Scientist: The target is the Sigma-70-like protein from Roseateles toxinivorans: MRDAGVFDDIASHQAIGADLHQRDLDLLTMEWQGLSTKEISQRTGMTAASVDSRFQRINSRLKCQIRKASAKRAAAQGLLKPG

The starting design is a 94-residue minibinder: SLSPEERERRLERVEMLVMEAEDLISEGKKEEALAIRDEIKKIEPLPKSIEFIKRSVEIVLKSGMSPENKQFFIDFADSLIKAYERRLAEARRQ

Predicted structure:
């Protein structure tokens, strides 16, 4: 195993909650709870397209490929309220 | 009047721009946020756009933003809501 740069890659261990907007935490919580895009849209009042677009931005900020991975990472960091 | 598809596109644009401004304000980039506000004002208002902006204020108030940034966002949103409400009222008279 070779990962001499792992610490450098994890150098963004700034508290992700400090940089995430409350809207993002709320979205990640709903994703972690298993809500569909339609259910998230209805709860937030956002259009489905805006939900998808905002998750794309969240994914980029958290360096994840998909929103389920973003939600998992946020949950692992203790940022999401338990169900 | 507007098709359902055009109303949806207008609402989506406002939502994305407002959320961009939320991020800019949280980062202290107030001049960039004001440029976004000018862009939002160019978009034809919808009642749902006003509802979204009001919800954004609620989210911002419970966020971890500094009190200064929260107040800046409140003023940002108030300017938009007042402009939008005036234009909607004028449009309803026509």
């Amino acid at each position: 195993m070779r990962d001499a740069g792992v610490f450098d890659d994890i150098a963004s261990h700034q508290a992700i909650g400090a940089d995430l907007h409350q809207r993002d935490l709320d979205l990640l919580t709903m994703e972690w709870q298993g809500l569909s895009t339609k259910e998230i849209s209805q709860r937030t009042g956002m259009t489905a397209a805006s939900v998808d677009s905002r998750f794309q931005r969240i994914n980029s900020r958290l360096k994840c490929q998909i929103r389920k991975a973003s939600a998992k990472r946020a949950a692992a960091q203790g940022l999401l309220k338990p169900g | 009047s507007l098709s359902p598809e055009e109303r949806e596109r207008r609402l989506e644009r406002v939502e994305m721009l407002v959320m961009e401004a939320e991020d800019l304000i949280s980062e202290g980039k107030k001049e960039e946020a004001l440029a976004i506000r000018d862009e939002i004002k160019k978009i034809e208002p919808l009642p749902k756009s006003i509802e979204f902006i009001k919800r954004s204020v609620e989210i911002v108030l419970k966020s971890g933003m500094s009190p200064e940034n929260k107040q800046f966002f409140i003023d940002f949103a108030d300017s938009l809501i007042k402009a939008y409400e005036r234009r909607l009222a004028e449009a309803r008279r026509q």

Where do they meet?

Colleague: The binder's first helix lies along target Met46, Thr47, Ala49 and Ser50, and its Glu22 and Asp23 pair with target arginines 23, 54 and 57. Its third helix covers target Gln22 and Arg23. All structures and effects on binding here are computed predictions, not measurements.

Scientist: What does M65L do to the binder?

Colleague: Met65 sits in a loop and only grazes target His21. The calculation favors the mutation, so this design becomes the parent, on which further changes are made. Leu65 has no steady contact with the target, so the contacts don't explain the gain.

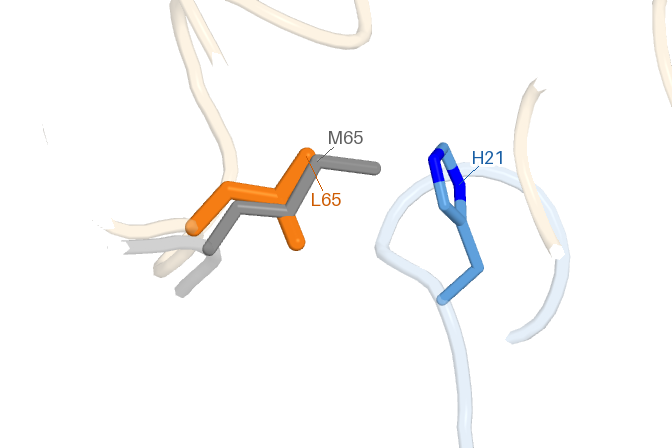
M65L beside target His21, with the old side chain gray, the new one orange and target residues blue. The close-ups each come from a single predicted structure, whose polar contacts are dashed; only those that persist from model to model count as bonds in the text.

Scientist: What about M16E, in the first helix?

Colleague: Met16 rests against target Ala49. Glutamate is strongly disfavored, and the parent stays. No reliable pose emerges, so there are no new contacts to read, but a charge may be costly against that small nonpolar side chain.

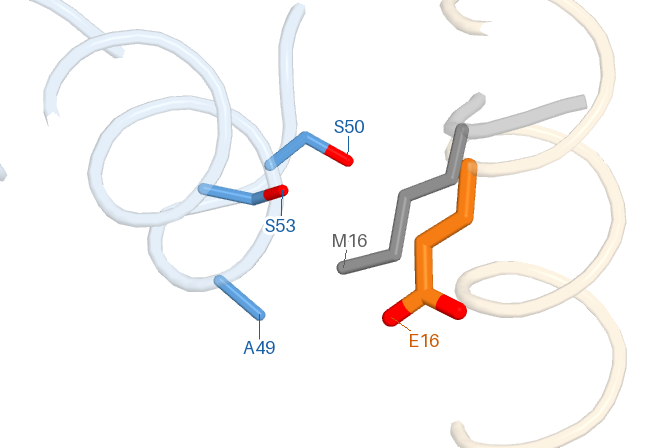
M16E with target Ala49, Ser50 and Ser53.

Scientist: And E27L, farther along that helix?

Colleague: Glu27 only brushes target Arg61. The calculation strongly disfavors leucine and cannot place the binder with confidence. So faint a contact hardly explains that, though the acid may help by complementing the target's positive charge from a distance.

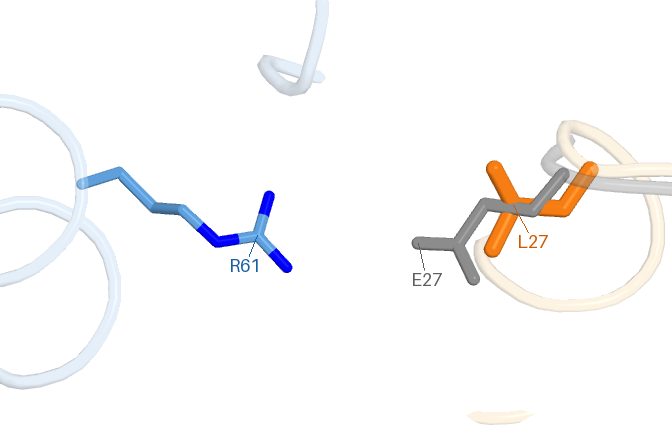
E27L near target Arg61.

Scientist: How does E8D+D23T+R55K fare?

Colleague: In the first helix, Glu8 leans on target Thr47, and Asp23 forms salt bridges with target Arg54 and Arg57. In the third, Arg55 skims target Thr44 and Gly45. The combination is heavily disfavored, with no dependable pose. Losing the salt bridges is a plausible cause, but no mutation is isolated.

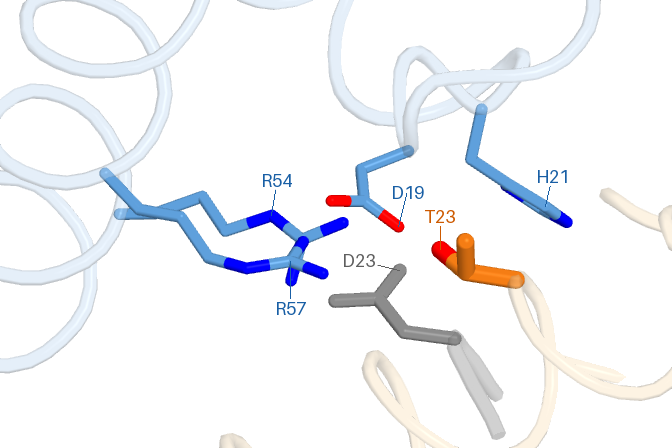
D23T with target Asp19, His21, Arg54 and Arg57.

Scientist: What happens with E22W?

Colleague: Binder Glu22 touches target His21 and forms a salt bridge with target Arg23. Tryptophan is disfavored by a wide margin, and the docking becomes uncertain. It cannot pair with arginine as an acid does, and its bulk may not fit.

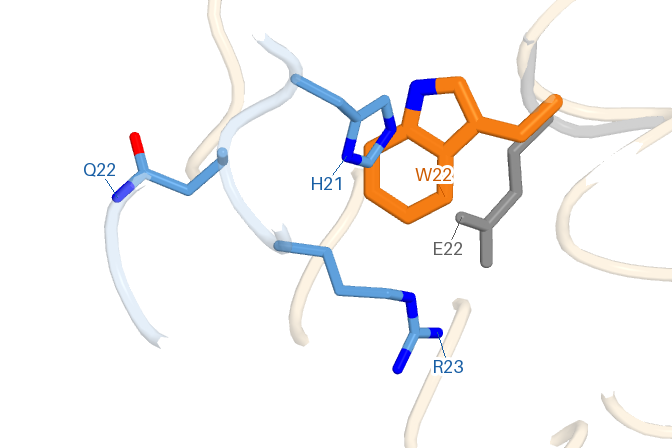
E22W laid onto the parent's pose, with target His21, Gln22 and Arg23.

Scientist: And I59V, in the third helix?

Colleague: Ile59 lies against target Gln22 and Arg23. Valine is disfavored, so isoleucine stays. Valine reaches the same residues, but with one carbon fewer it probably covers them less fully.

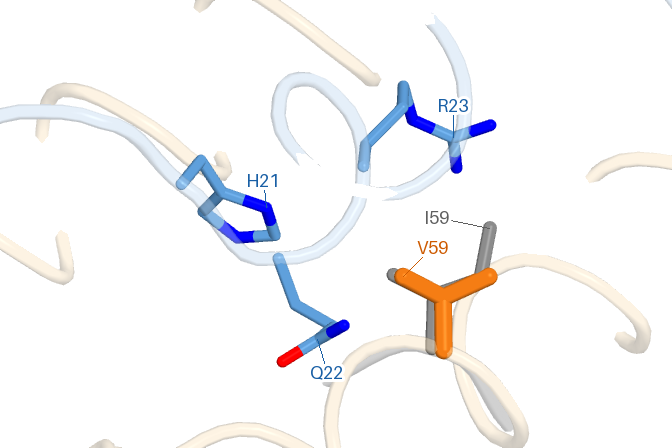
I59V with target His21, Gln22 and Arg23.

Scientist: What does E12Y do?

Colleague: Glu12, in the first helix, rests on target Thr47 and Ala49. Tyrosine is favored and joins Leu65 in the parent. It lies against target Ala49 and Ser50 and hydrogen-bonds to Ser53. Binder Met16 also gains contact with target Ser53, and binder Arg55 with target Thr44. A ring may suit this patch because the small side chains leave it room.

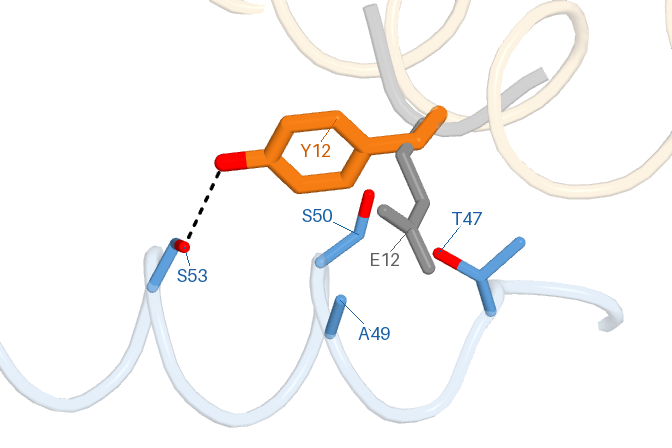
E12Y with target Thr47, Ala49, Ser50 and Ser53.

Scientist: How about E8W+M16L+I59V?

Colleague: Binder Glu8 touches target Thr47, Met16 now meets target Ser53, and Ile59 covers target Gln22 and Arg23. The calculation strongly disfavors the set and finds no convincing pose. I59V is already unfavorable alone in an earlier parent, but the shares of the bulky tryptophan and branched leucine are unknown.

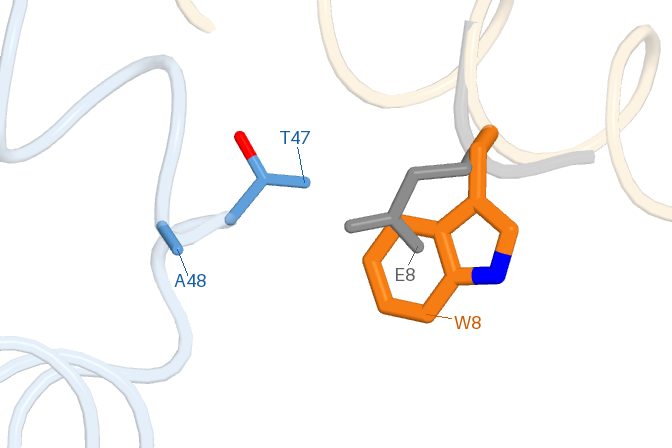
E8W laid onto the parent's pose, with target Thr47 and Ala48.

Scientist: What about I59N?

Colleague: The parent's Ile59 still sits against target Gln22 and Arg23. Asparagine is sharply disfavored, leaving the binder's placement unresolved. In this parent, a smaller, polar side chain probably gives up useful nonpolar packing.

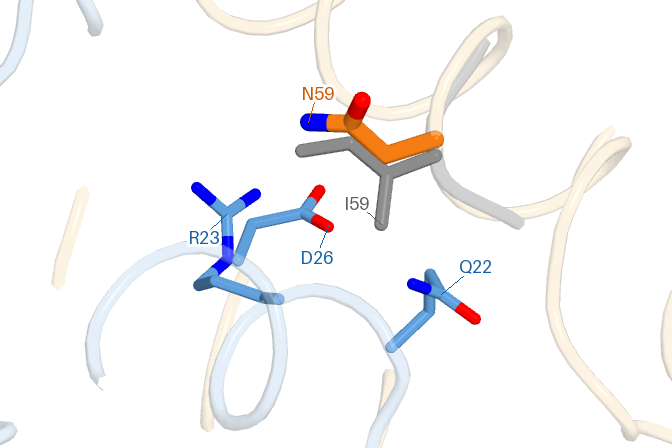
I59N laid onto the parent's pose, with target Gln22, Arg23 and Asp26.

Scientist: And E8K+D23G+S56K?

Colleague: Binder Glu8 contacts target Thr47. Asp23 pairs with target Arg54 and Arg57 and hydrogen-bonds to His21, while Ser56, in the binder's third helix, hydrogen-bonds to target Arg23. This design is strongly disfavored and has no trustworthy pose. Removing acids and adding lysines plausibly works against an arginine-rich site, and glycine may loosen the helix, but these effects can't be separated.

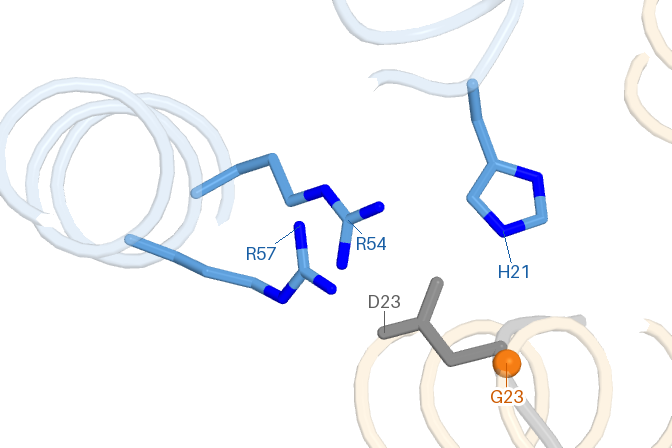
D23G laid onto the parent's pose, with target His21, Arg54 and Arg57.

Scientist: What comes of R55Q+I59L+S63P?

Colleague: Binder Arg55 rests on target Thr44, Ile59 on target Gln22 and Arg23, and the loop residue Ser63 just reaches target Gln22. The calculation heavily disfavors the trio, with no clear docking. Leucine's different branching or proline's constraint on the backbone might disturb the fit, as might losing the arginine.

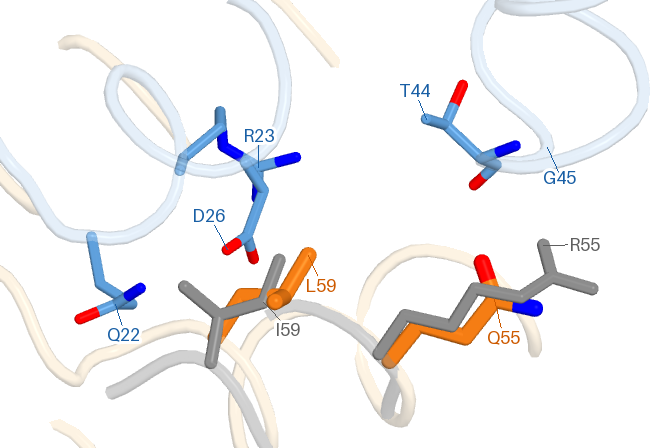
I59L and R55Q laid onto the parent's pose, with target Gln22, Arg23, Asp26, Thr44 and Gly45.

Scientist: How does E15Q+I59N+L65F fare?

Colleague: Glu15, in the first helix, lies against target Met46, Thr47 and Ser50, hydrogen-bonding to both hydroxyls and to the Thr47 backbone. Binder Ile59 covers target Gln22 and Arg23, and Leu65 has no steady partner. The design is favored, and all three mutations enter the parent.

Gln15 hydrogen-bonds to target Ser50 and the backbone of Gly45 and Thr47, still touching Met46. Asn59 keeps only target Arg23, and Phe65 settles against target His21. Elsewhere, binder Asp23 gains a salt bridge to target Arg61, and binder Ser63 touches target His21 and bonds to the Gln22 backbone. Binder Lys62 loses its salt bridge to target Asp26.

Scientist: How does that square with I59N alone?

Colleague: Its effect appears to depend on its neighbors. Glutamine can donate a hydrogen bond to a backbone carbonyl, which charged glutamate cannot, and phenylalanine offers histidine an aromatic face. Either might offset the lost isoleucine, but neither can be credited individually.

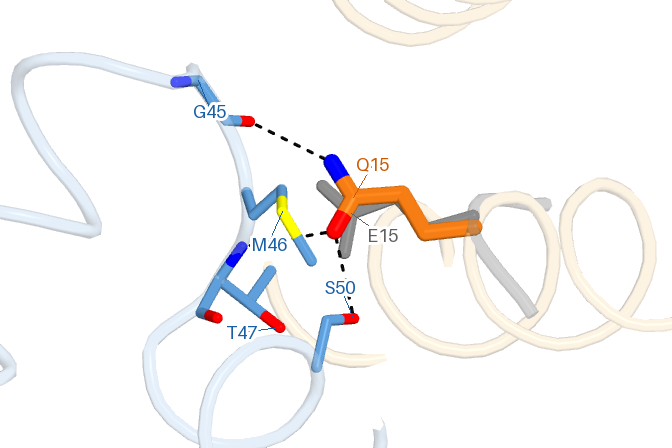
E15Q with target Gly45, Met46, Thr47 and Ser50.

Scientist: What does E20Q do?

Colleague: Glu20, in the first helix, forms a salt bridge with target Arg57. The amide is strongly disfavored, and no reliable complex is predicted. Since glutamine is nearly the same size, the missing charge is the likely reason.

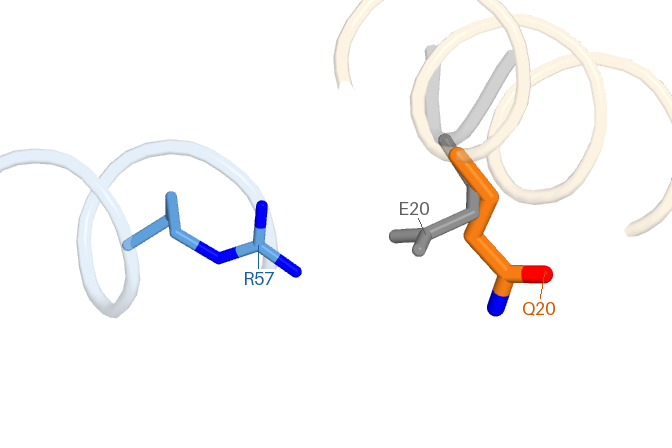
E20Q laid onto the parent's pose, with target Arg57.

Scientist: And Y12W+E22M+K62G?

Colleague: Binder Tyr12 contacts target Ala49, Ser50 and Ser53, Glu22 pairs with target Arg23, and Lys62, in the third helix, leans on target Gln22. The calculation disfavors this by a large margin and leaves the pose uncertain. As with E22W, the acid facing target Arg23 is gone, though the larger ring or flexible glycine could also contribute.

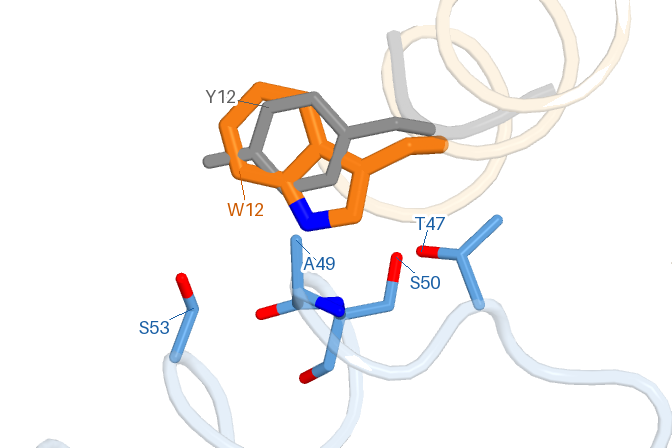
Y12W laid onto the parent's pose, with target Thr47, Ala49, Ser50 and Ser53.

Scientist: What about Y12F+Q15N+E27Q?

Colleague: Binder Tyr12 hydrogen-bonds to target Ser53, Gln15 to target Gly45, Thr47 and Ser50, and Glu27 grazes target Arg61. Together the mutations are strongly disfavored, without a credible pose. Each looks conservative, yet they remove a hydroxyl, shorten an amide's reach and erase a charge. Asparagine may fall short of the target backbone, but that isn't tested alone.

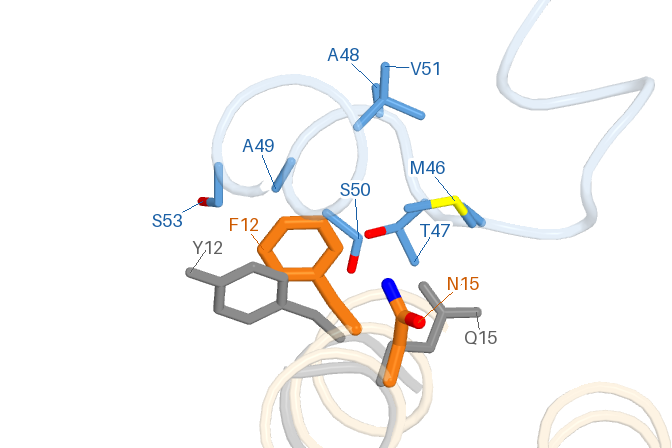
Y12F and Q15N laid onto the parent's pose, with target Met46, Thr47, Ala49, Ser50 and Ser53.

Scientist: What happens with Y12E?

Colleague: This restores the starting residue where Tyr12 covers target Ala49 and Ser50 and bonds to Ser53. The calculation is about indifferent, so the parent keeps tyrosine. Glu12 touches target Thr47, binder Met16 gains target Ala49, and binder Glu20 loses its bridge to target Arg57. Tyrosine's earlier advantage seems to depend on context, and Glu20's charge may matter beyond that particular bridge.

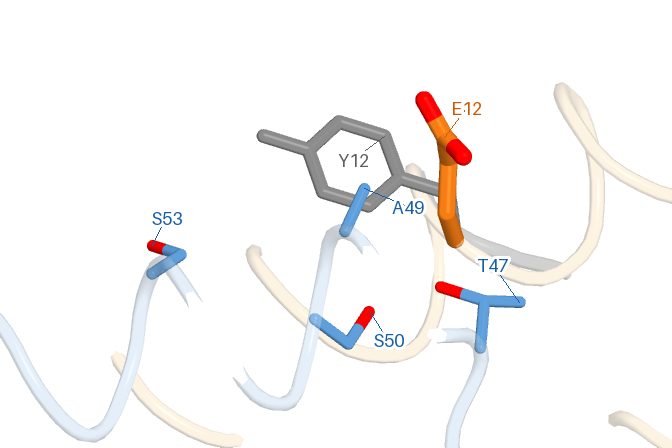
Y12E with target Thr47, Ala49, Ser50 and Ser53.

Scientist: And M19R?

Colleague: Met19, in the first helix, nestles among target Arg23, Met46 and Arg54. Arginine is heavily disfavored, and the binder has no settled placement. Methionine probably suits the nonpolar parts of those side chains, whereas arginine brings a positive charge between two others.

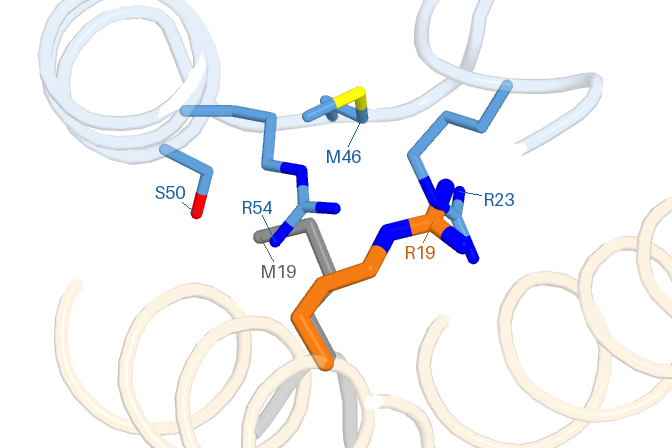
M19R laid onto the parent's pose, with target Arg23, Met46, Ser50 and Arg54.

Scientist: Which design comes out best overall?

Colleague: The one carrying E12Y+E15Q+I59N+M65F, with position 65 reached by way of leucine. It is strongly favored over the start, and its interface is predicted with confidence.

Its sequence is: SLSPEERERRLYRVQMLVMEAEDLISEGKKEEALAIRDEIKKIEPLPKSIEFIKRSVENVLKSGFSPENKQFFIDFADSLIKAYERRLAEARRQ

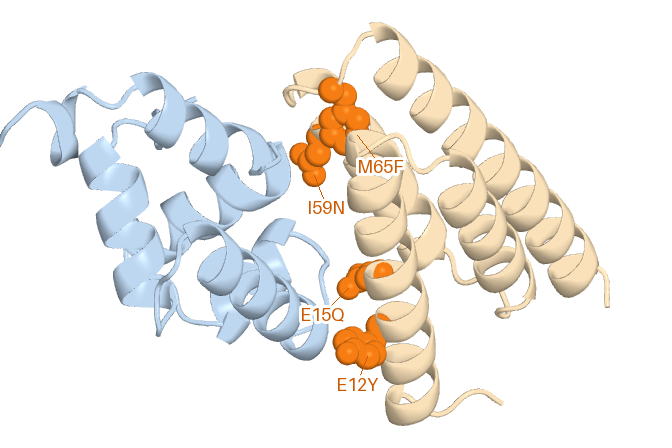
The final complex, with the target pale blue, the binder pale orange and side chains that differ from the start as orange spheres.

Scientist: So what does this target want from a binder?

Colleague: The predictions favor acids facing its arginines: binder Glu22 for target Arg23, Glu20 for Arg57, and Asp23 for Arg54, Arg57 and Arg61, with binder Glu27 nearby. Asp23's case rests on contacts and combined mutations only. Among those acids they favor nonpolar side chains at binder Met16 and Met19. Binder Leu11 and Phe52 add packing, though neither is varied.

They also favor a polar side chain at binder position 15 long enough to reach the target's Gly45 to Thr47 loop. Gln15 is favored as a set with Asn59 and with Phe65 against target His21. Without those partners, position 59 prefers isoleucine to valine or asparagine. Position 12 takes tyrosine or glutamate about equally in the final setting.

The changes to avoid, by these predictions, are neutralizing the arginine-facing acids, putting charge in place of Met16 or Met19, and carrying a mutation into a new parent on the assumption that it will behave the same way.